# A nanobody against molybdopterin synthase sulfur carrier subunit

The target was the molybdopterin synthase sulfur carrier subunit from Acetobacter.

Target sequence: MSVTVLYFAALRERLGKSSETASLHDATTVGEWIAAQGRVDPALADAFAGSGAIRVAVNKTLADLHAPLTDGDELALFPPMTGG

Starting nanobody, numbered sequentially: QVQLQESGGGLVQAGGSLKLSCTASGLDFFLYSMGWFRQIARKKREFVASISAIGNSTNYLDSVKGRFIISRDDAKNTLYLQMNSLKPEDTAVYYCAAQGLLKGILTEDEADYWGQGTQVTVSS

All structures and statements about binding here come from computed predictions rather than measurements.

## CDR3 and CDR1 at the target surface

The first trial, I105P in CDR3, was predicted to boost binding. The binder's Ile105 had packed against target Ser51 and shared a backbone hydrogen bond with target Gly50. Proline, which has no backbone NH, simply rested against Gly50. The contacts did not explain the gain, but the change was carried forward.

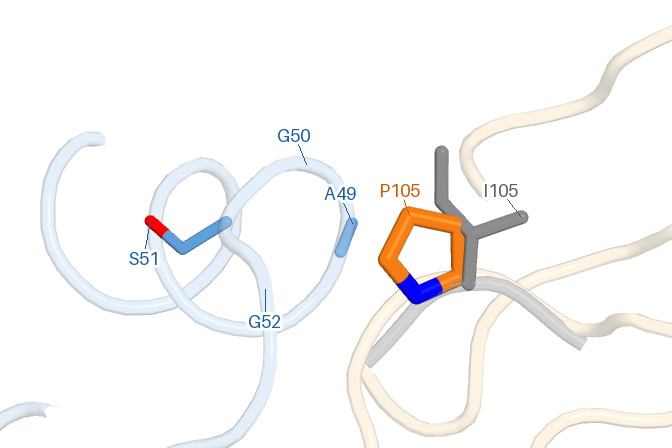
I105P beside target Ala49, Gly50, Ser51 and Gly52, with the old side chain gray, the new one orange and target residues blue. Only one of the repeated predictions is pictured each time, with dashes for its possible hydrogen bonds; the text follows the consensus of the predictions, so the two can differ.

L31W, in CDR1, was predicted to diminish binding sharply. The binder's Leu31 lay against target Gly31 and Leu65, whereas the tryptophan variant could not be placed reliably. A leucine approaching a glycine so closely may have left little room for an indole ring.

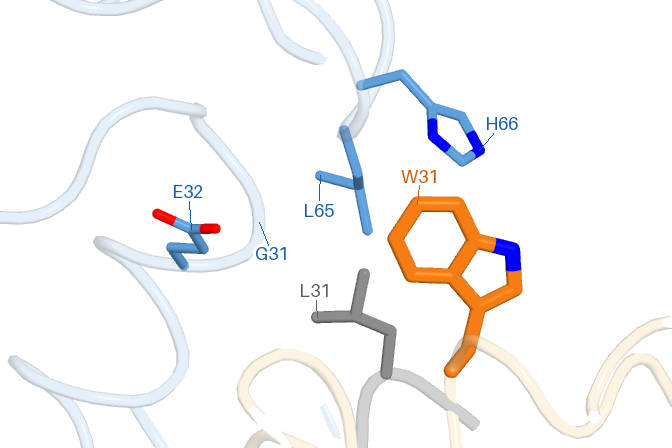
L31W with target Gly31, Glu32, Leu65 and His66.

With L101M + P105T in CDR3, a large boost in binding was predicted. The binder's Met101 met the same hydrophobic target residues as leucine had: Ile34, Phe48 and Leu65. Its Thr105 restored the backbone bond to target Gly50 and added hydrogen bonds to the backbone of Ala49 and Gly50.

CDR2 contacts shifted too. Binder Ile54 traded target Ala35 and Phe48 for Gly38, while binder Asn56 gained packing against target Ala45 and a hydrogen bond to Asp46. Neither change could be credited alone, and both entered the parent sequence.

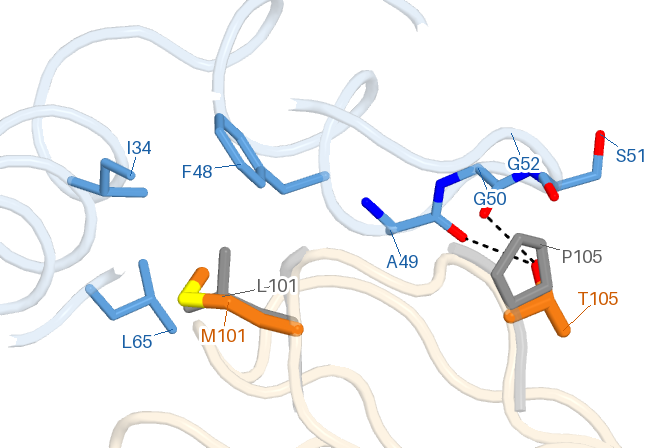
L101M + P105T with target Ile34, Phe48, Ala49, Gly50 and Leu65.

## The helices and the hydrophobic patch

Predicted binding diminished greatly with I54Y in CDR2. The binder's Ile54 had touched target Gly38 and Ala45. Tyrosine kept both, reached Ile34, Ala35 and Phe48, and hydrogen-bonded to the Ile34 backbone. Meanwhile, binder Thr105 lost its bond to target Ala49. The ring may have nudged the nanobody out of position; more contacts did not mean a better design.

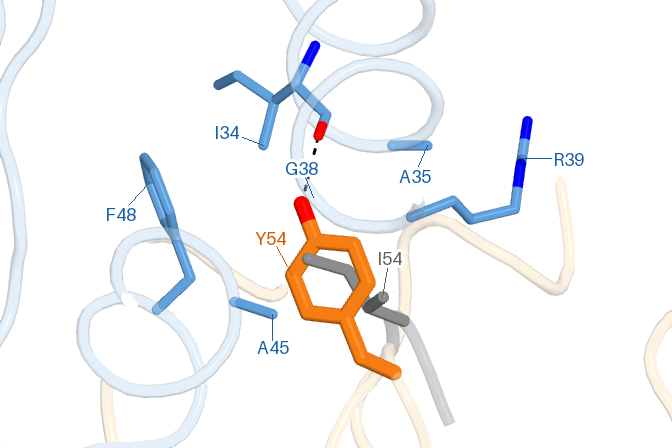
I54Y among target Ile34, Ala35, Gly38, Ala45 and Phe48.

F30S, in CDR1, was predicted to diminish binding severely. The binder's Phe30 covered Glu32 and Ala35 on a target helix, but serine made no lasting contact. The small, polar side chain probably left that surface exposed.

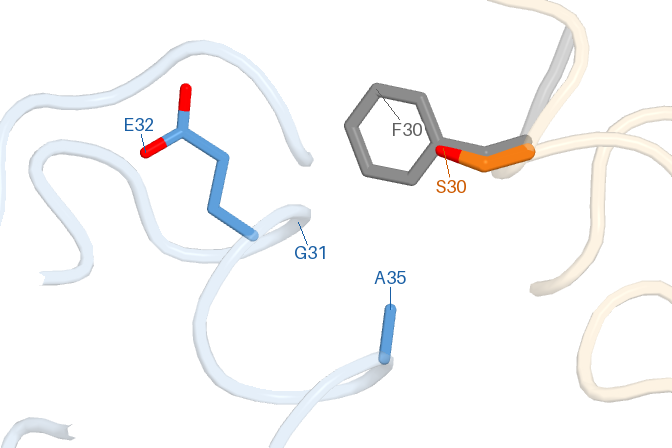
F30S beside target Gly31, Glu32 and Ala35.

The pair I54F + L102W diminished predicted binding steeply. In the parent sequence, binder Ile54 met target Gly38 and Ala45. Binder Leu102, in CDR3, packed against target Phe48, Ile54 and Leu65 and shared a backbone hydrogen bond with that same Ile54. The variant had no dependable binding orientation. Either ring, or both, might have crowded the interface.

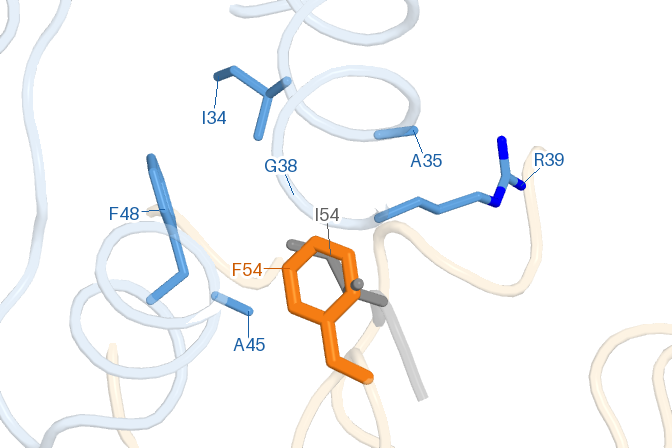
The I54F change with target Ile34, Ala35, Gly38, Ala45 and Phe48.

For L31F, the prediction was much diminished binding. Leucine's fit against target Gly31 and Leu65 gave way to an uncertain complex. Since phenylalanine is also hydrophobic, the likelier difficulty was its broad, rigid shape.

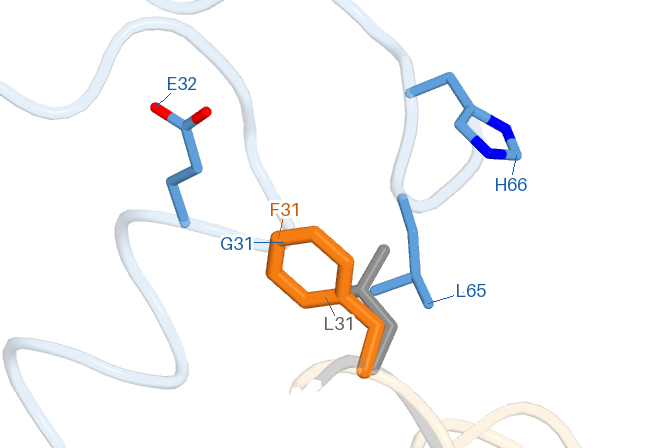
L31F with target Gly31, Glu32, Leu65 and His66.

## The Gly50 loop and neighboring surfaces

S52A + G104R was predicted to diminish binding heavily. The binder's Ser52, in CDR2, had rested on target Ala49, and its Gly104, in CDR3, only grazed the target loop from Gly50 to Ala53. No reliable arrangement emerged for the variant. Arginine might have crowded the loop or restricted the CDR3 backbone, although the lost serine hydroxyl could also have mattered.

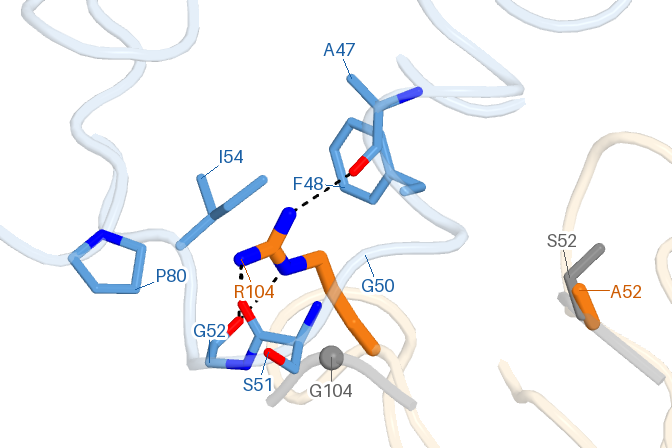
S52A + G104R with target Phe48, Gly50, Ser51, Gly52 and Ile54.

Combining I54Y + N56I greatly diminished predicted binding. Both binder positions had touched target Ala45, with Asn56 also hydrogen-bonding to target Asp46. The variant's placement was uncertain, and an isoleucine side chain could not have supplied that bond. However, tyrosine had already fared poorly alone, so the cost of N56I remained unknown.

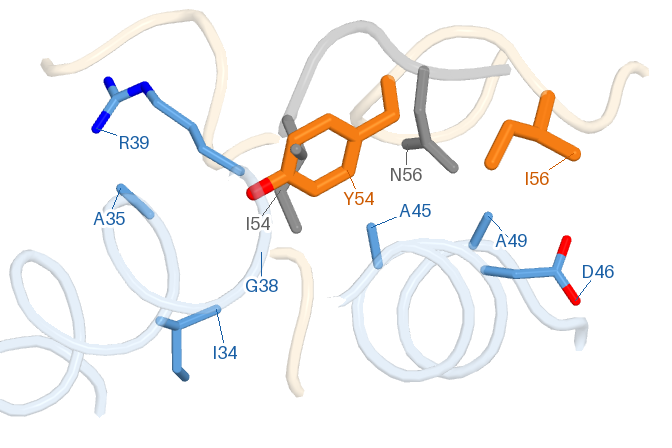
I54Y + N56I with target Gly38, Ala45, Asp46 and Ala49.

A steep drop in predicted binding followed K103L in CDR3. The binder's Lys103 had only brushed target Ser51, Gly52 and Ala53, yet the leucine variant gave no trustworthy complex. Such faint contacts did not account for the loss.

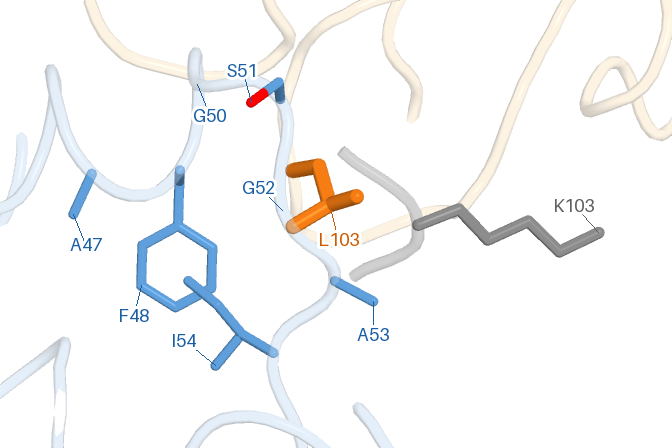
K103L laid onto the parent's pose, near target Ser51, Gly52 and Ala53.

L31K was predicted to diminish binding drastically. The binder's Leu31 had packed against target Gly31 and Leu65, and with lysine the docking became uncertain. A charge probably suited this nonpolar spot poorly. Together with the aromatic variants, this suggested a need for both modest size and hydrophobicity.

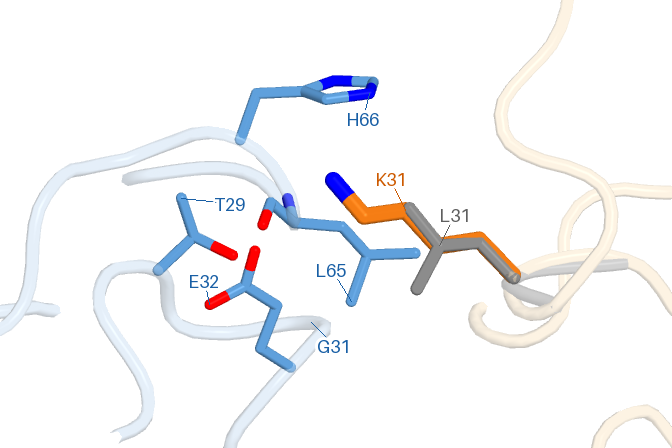
L31K laid onto the parent's pose, near target Gly31, Glu32 and Leu65.

The trial of L102F gave greatly diminished predicted binding. Leucine had nestled among target Phe48, Ile54 and Leu65, but the phenylalanine variant lacked a convincing position on the target. Here a ring at binder position 102 was unfavorable on its own, perhaps because it disturbed both the packing and the backbone hydrogen bond.

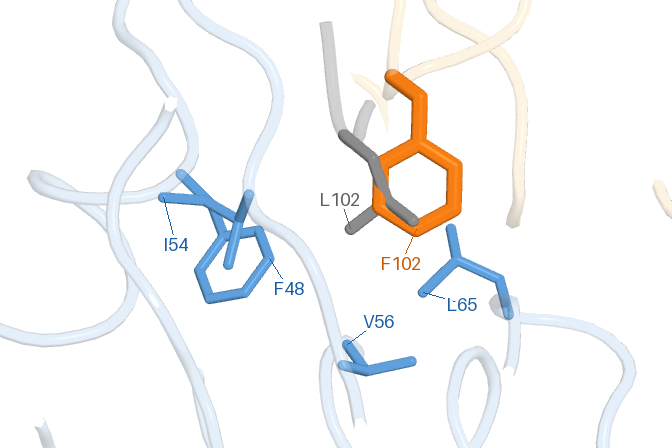
L102F among target Phe48, Ile54, Val56 and Leu65.

T105A was predicted to boost binding. Alanine gave up threonine's side-chain hydrogen bonds to target Ala49 and Gly50 while keeping the backbone bond to Gly50. The hydroxyl was thus dispensable, possibly because its bonds did not repay the cost of shedding water. Ala105 joined Met101 in the parent sequence.

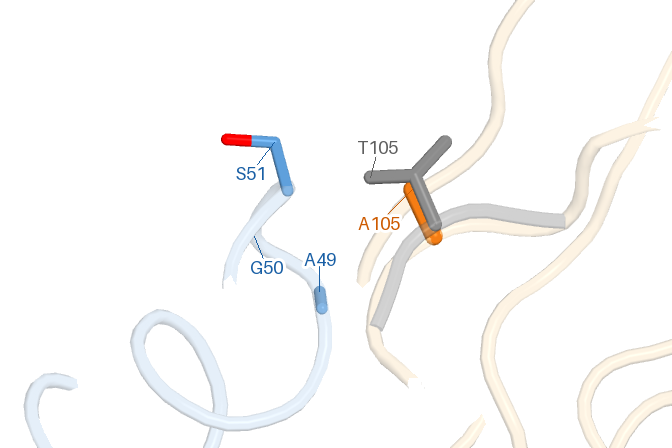
T105A beside target Ala49, Gly50 and Ser51.

With L102M, binding was predicted to diminish considerably. Methionine preserved the backbone bond to target Ile54 and the contact with Leu65, but packed against Arg55 and Val56 instead of Phe48 and Ile54. Leucine's compact, branched shape apparently filled this site better than either a flexible chain or a ring.

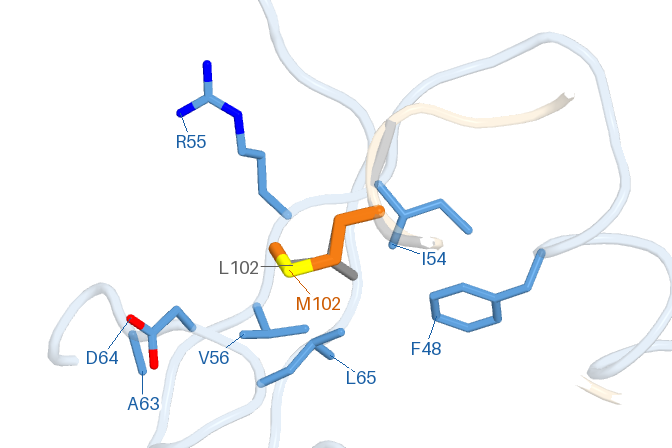
L102M with target Phe48, Ile54, Arg55, Val56 and Leu65.

## CDR1 near Glu32 and His66

F30N strongly diminished predicted binding. Where the binder's phenylalanine had covered target Glu32 and Ala35, asparagine scarcely reached Ala35. As with serine, a smaller polar group seemed unable to replace the broad nonpolar face.

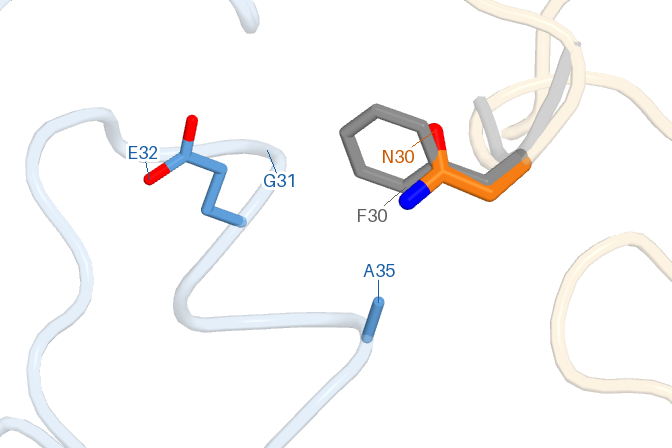
F30N beside target Gly31, Glu32 and Ala35.

For D28R + N56R, a large loss of binding was predicted. The binder's Asp28, in CDR1, had packed against and hydrogen-bonded to target His66, whereas Arg28 formed a salt bridge with target Glu32. Binder Arg56 held no stable contact, forfeiting target Ala45 and Asp46. The new salt bridge, along with added packing of binder Ile54 on target Ile34 and Phe48, apparently did not offset these losses. The two changes' effects could not be separated.

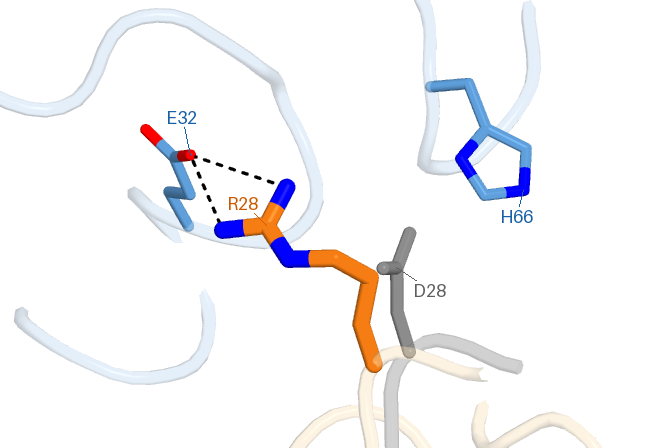
The D28R change with target Glu32 and His66.

## What the target wants from a binder

The best design differed from the start by L101M + I105A. It had a confidently modelled interface and was predicted to bind far better.

Final sequence: QVQLQESGGGLVQAGGSLKLSCTASGLDFFLYSMGWFRQIARKKREFVASISAIGNSTNYLDSVKGRFIISRDDAKNTLYLQMNSLKPEDTAVYYCAAQGMLKGALTEDEADYWGQGTQVTVSS

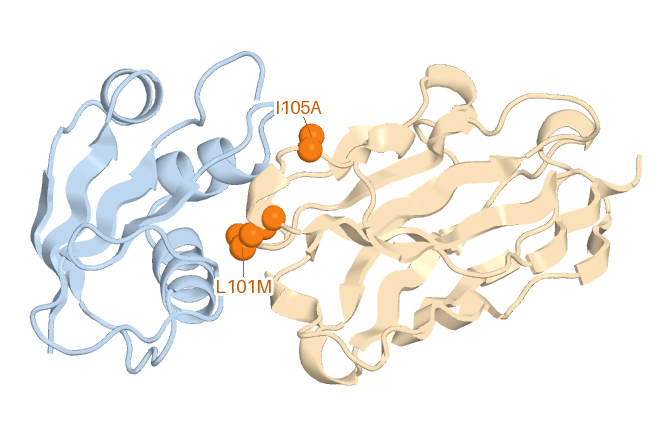
The final complex, with the target pale blue, the binder pale orange and side chains that differ from the start as orange spheres.

The predictions favored closely fitted aliphatic side chains on the target's hydrophobic patch around Ile34, Phe48, Ile54 and Leu65. The binder supplied these through Leu31, Met101 and Leu102, although methionine was never tested alone. Against the target's helices, the preferred binder residues were an aromatic Phe30 and an aliphatic Ile54.

Backbone hydrogen bonds tied binder Leu102 to target Ile54 and binder Ala105 to target Gly50, where a small side chain sufficed. Binder Asp28 and Asn56 added polar links to target His66 and Asp46. These two, like binder Ser52 and Gly104, were changed only in pairs, so the case for keeping each was less certain.

On the binder, the predictions argued against rings at positions 31, 54 and 102, lysine at 31, methionine at 102, small polar residues at 30 and leucine in place of Lys103. Overall, they favored a close match in shape over added bulk or extra contacts.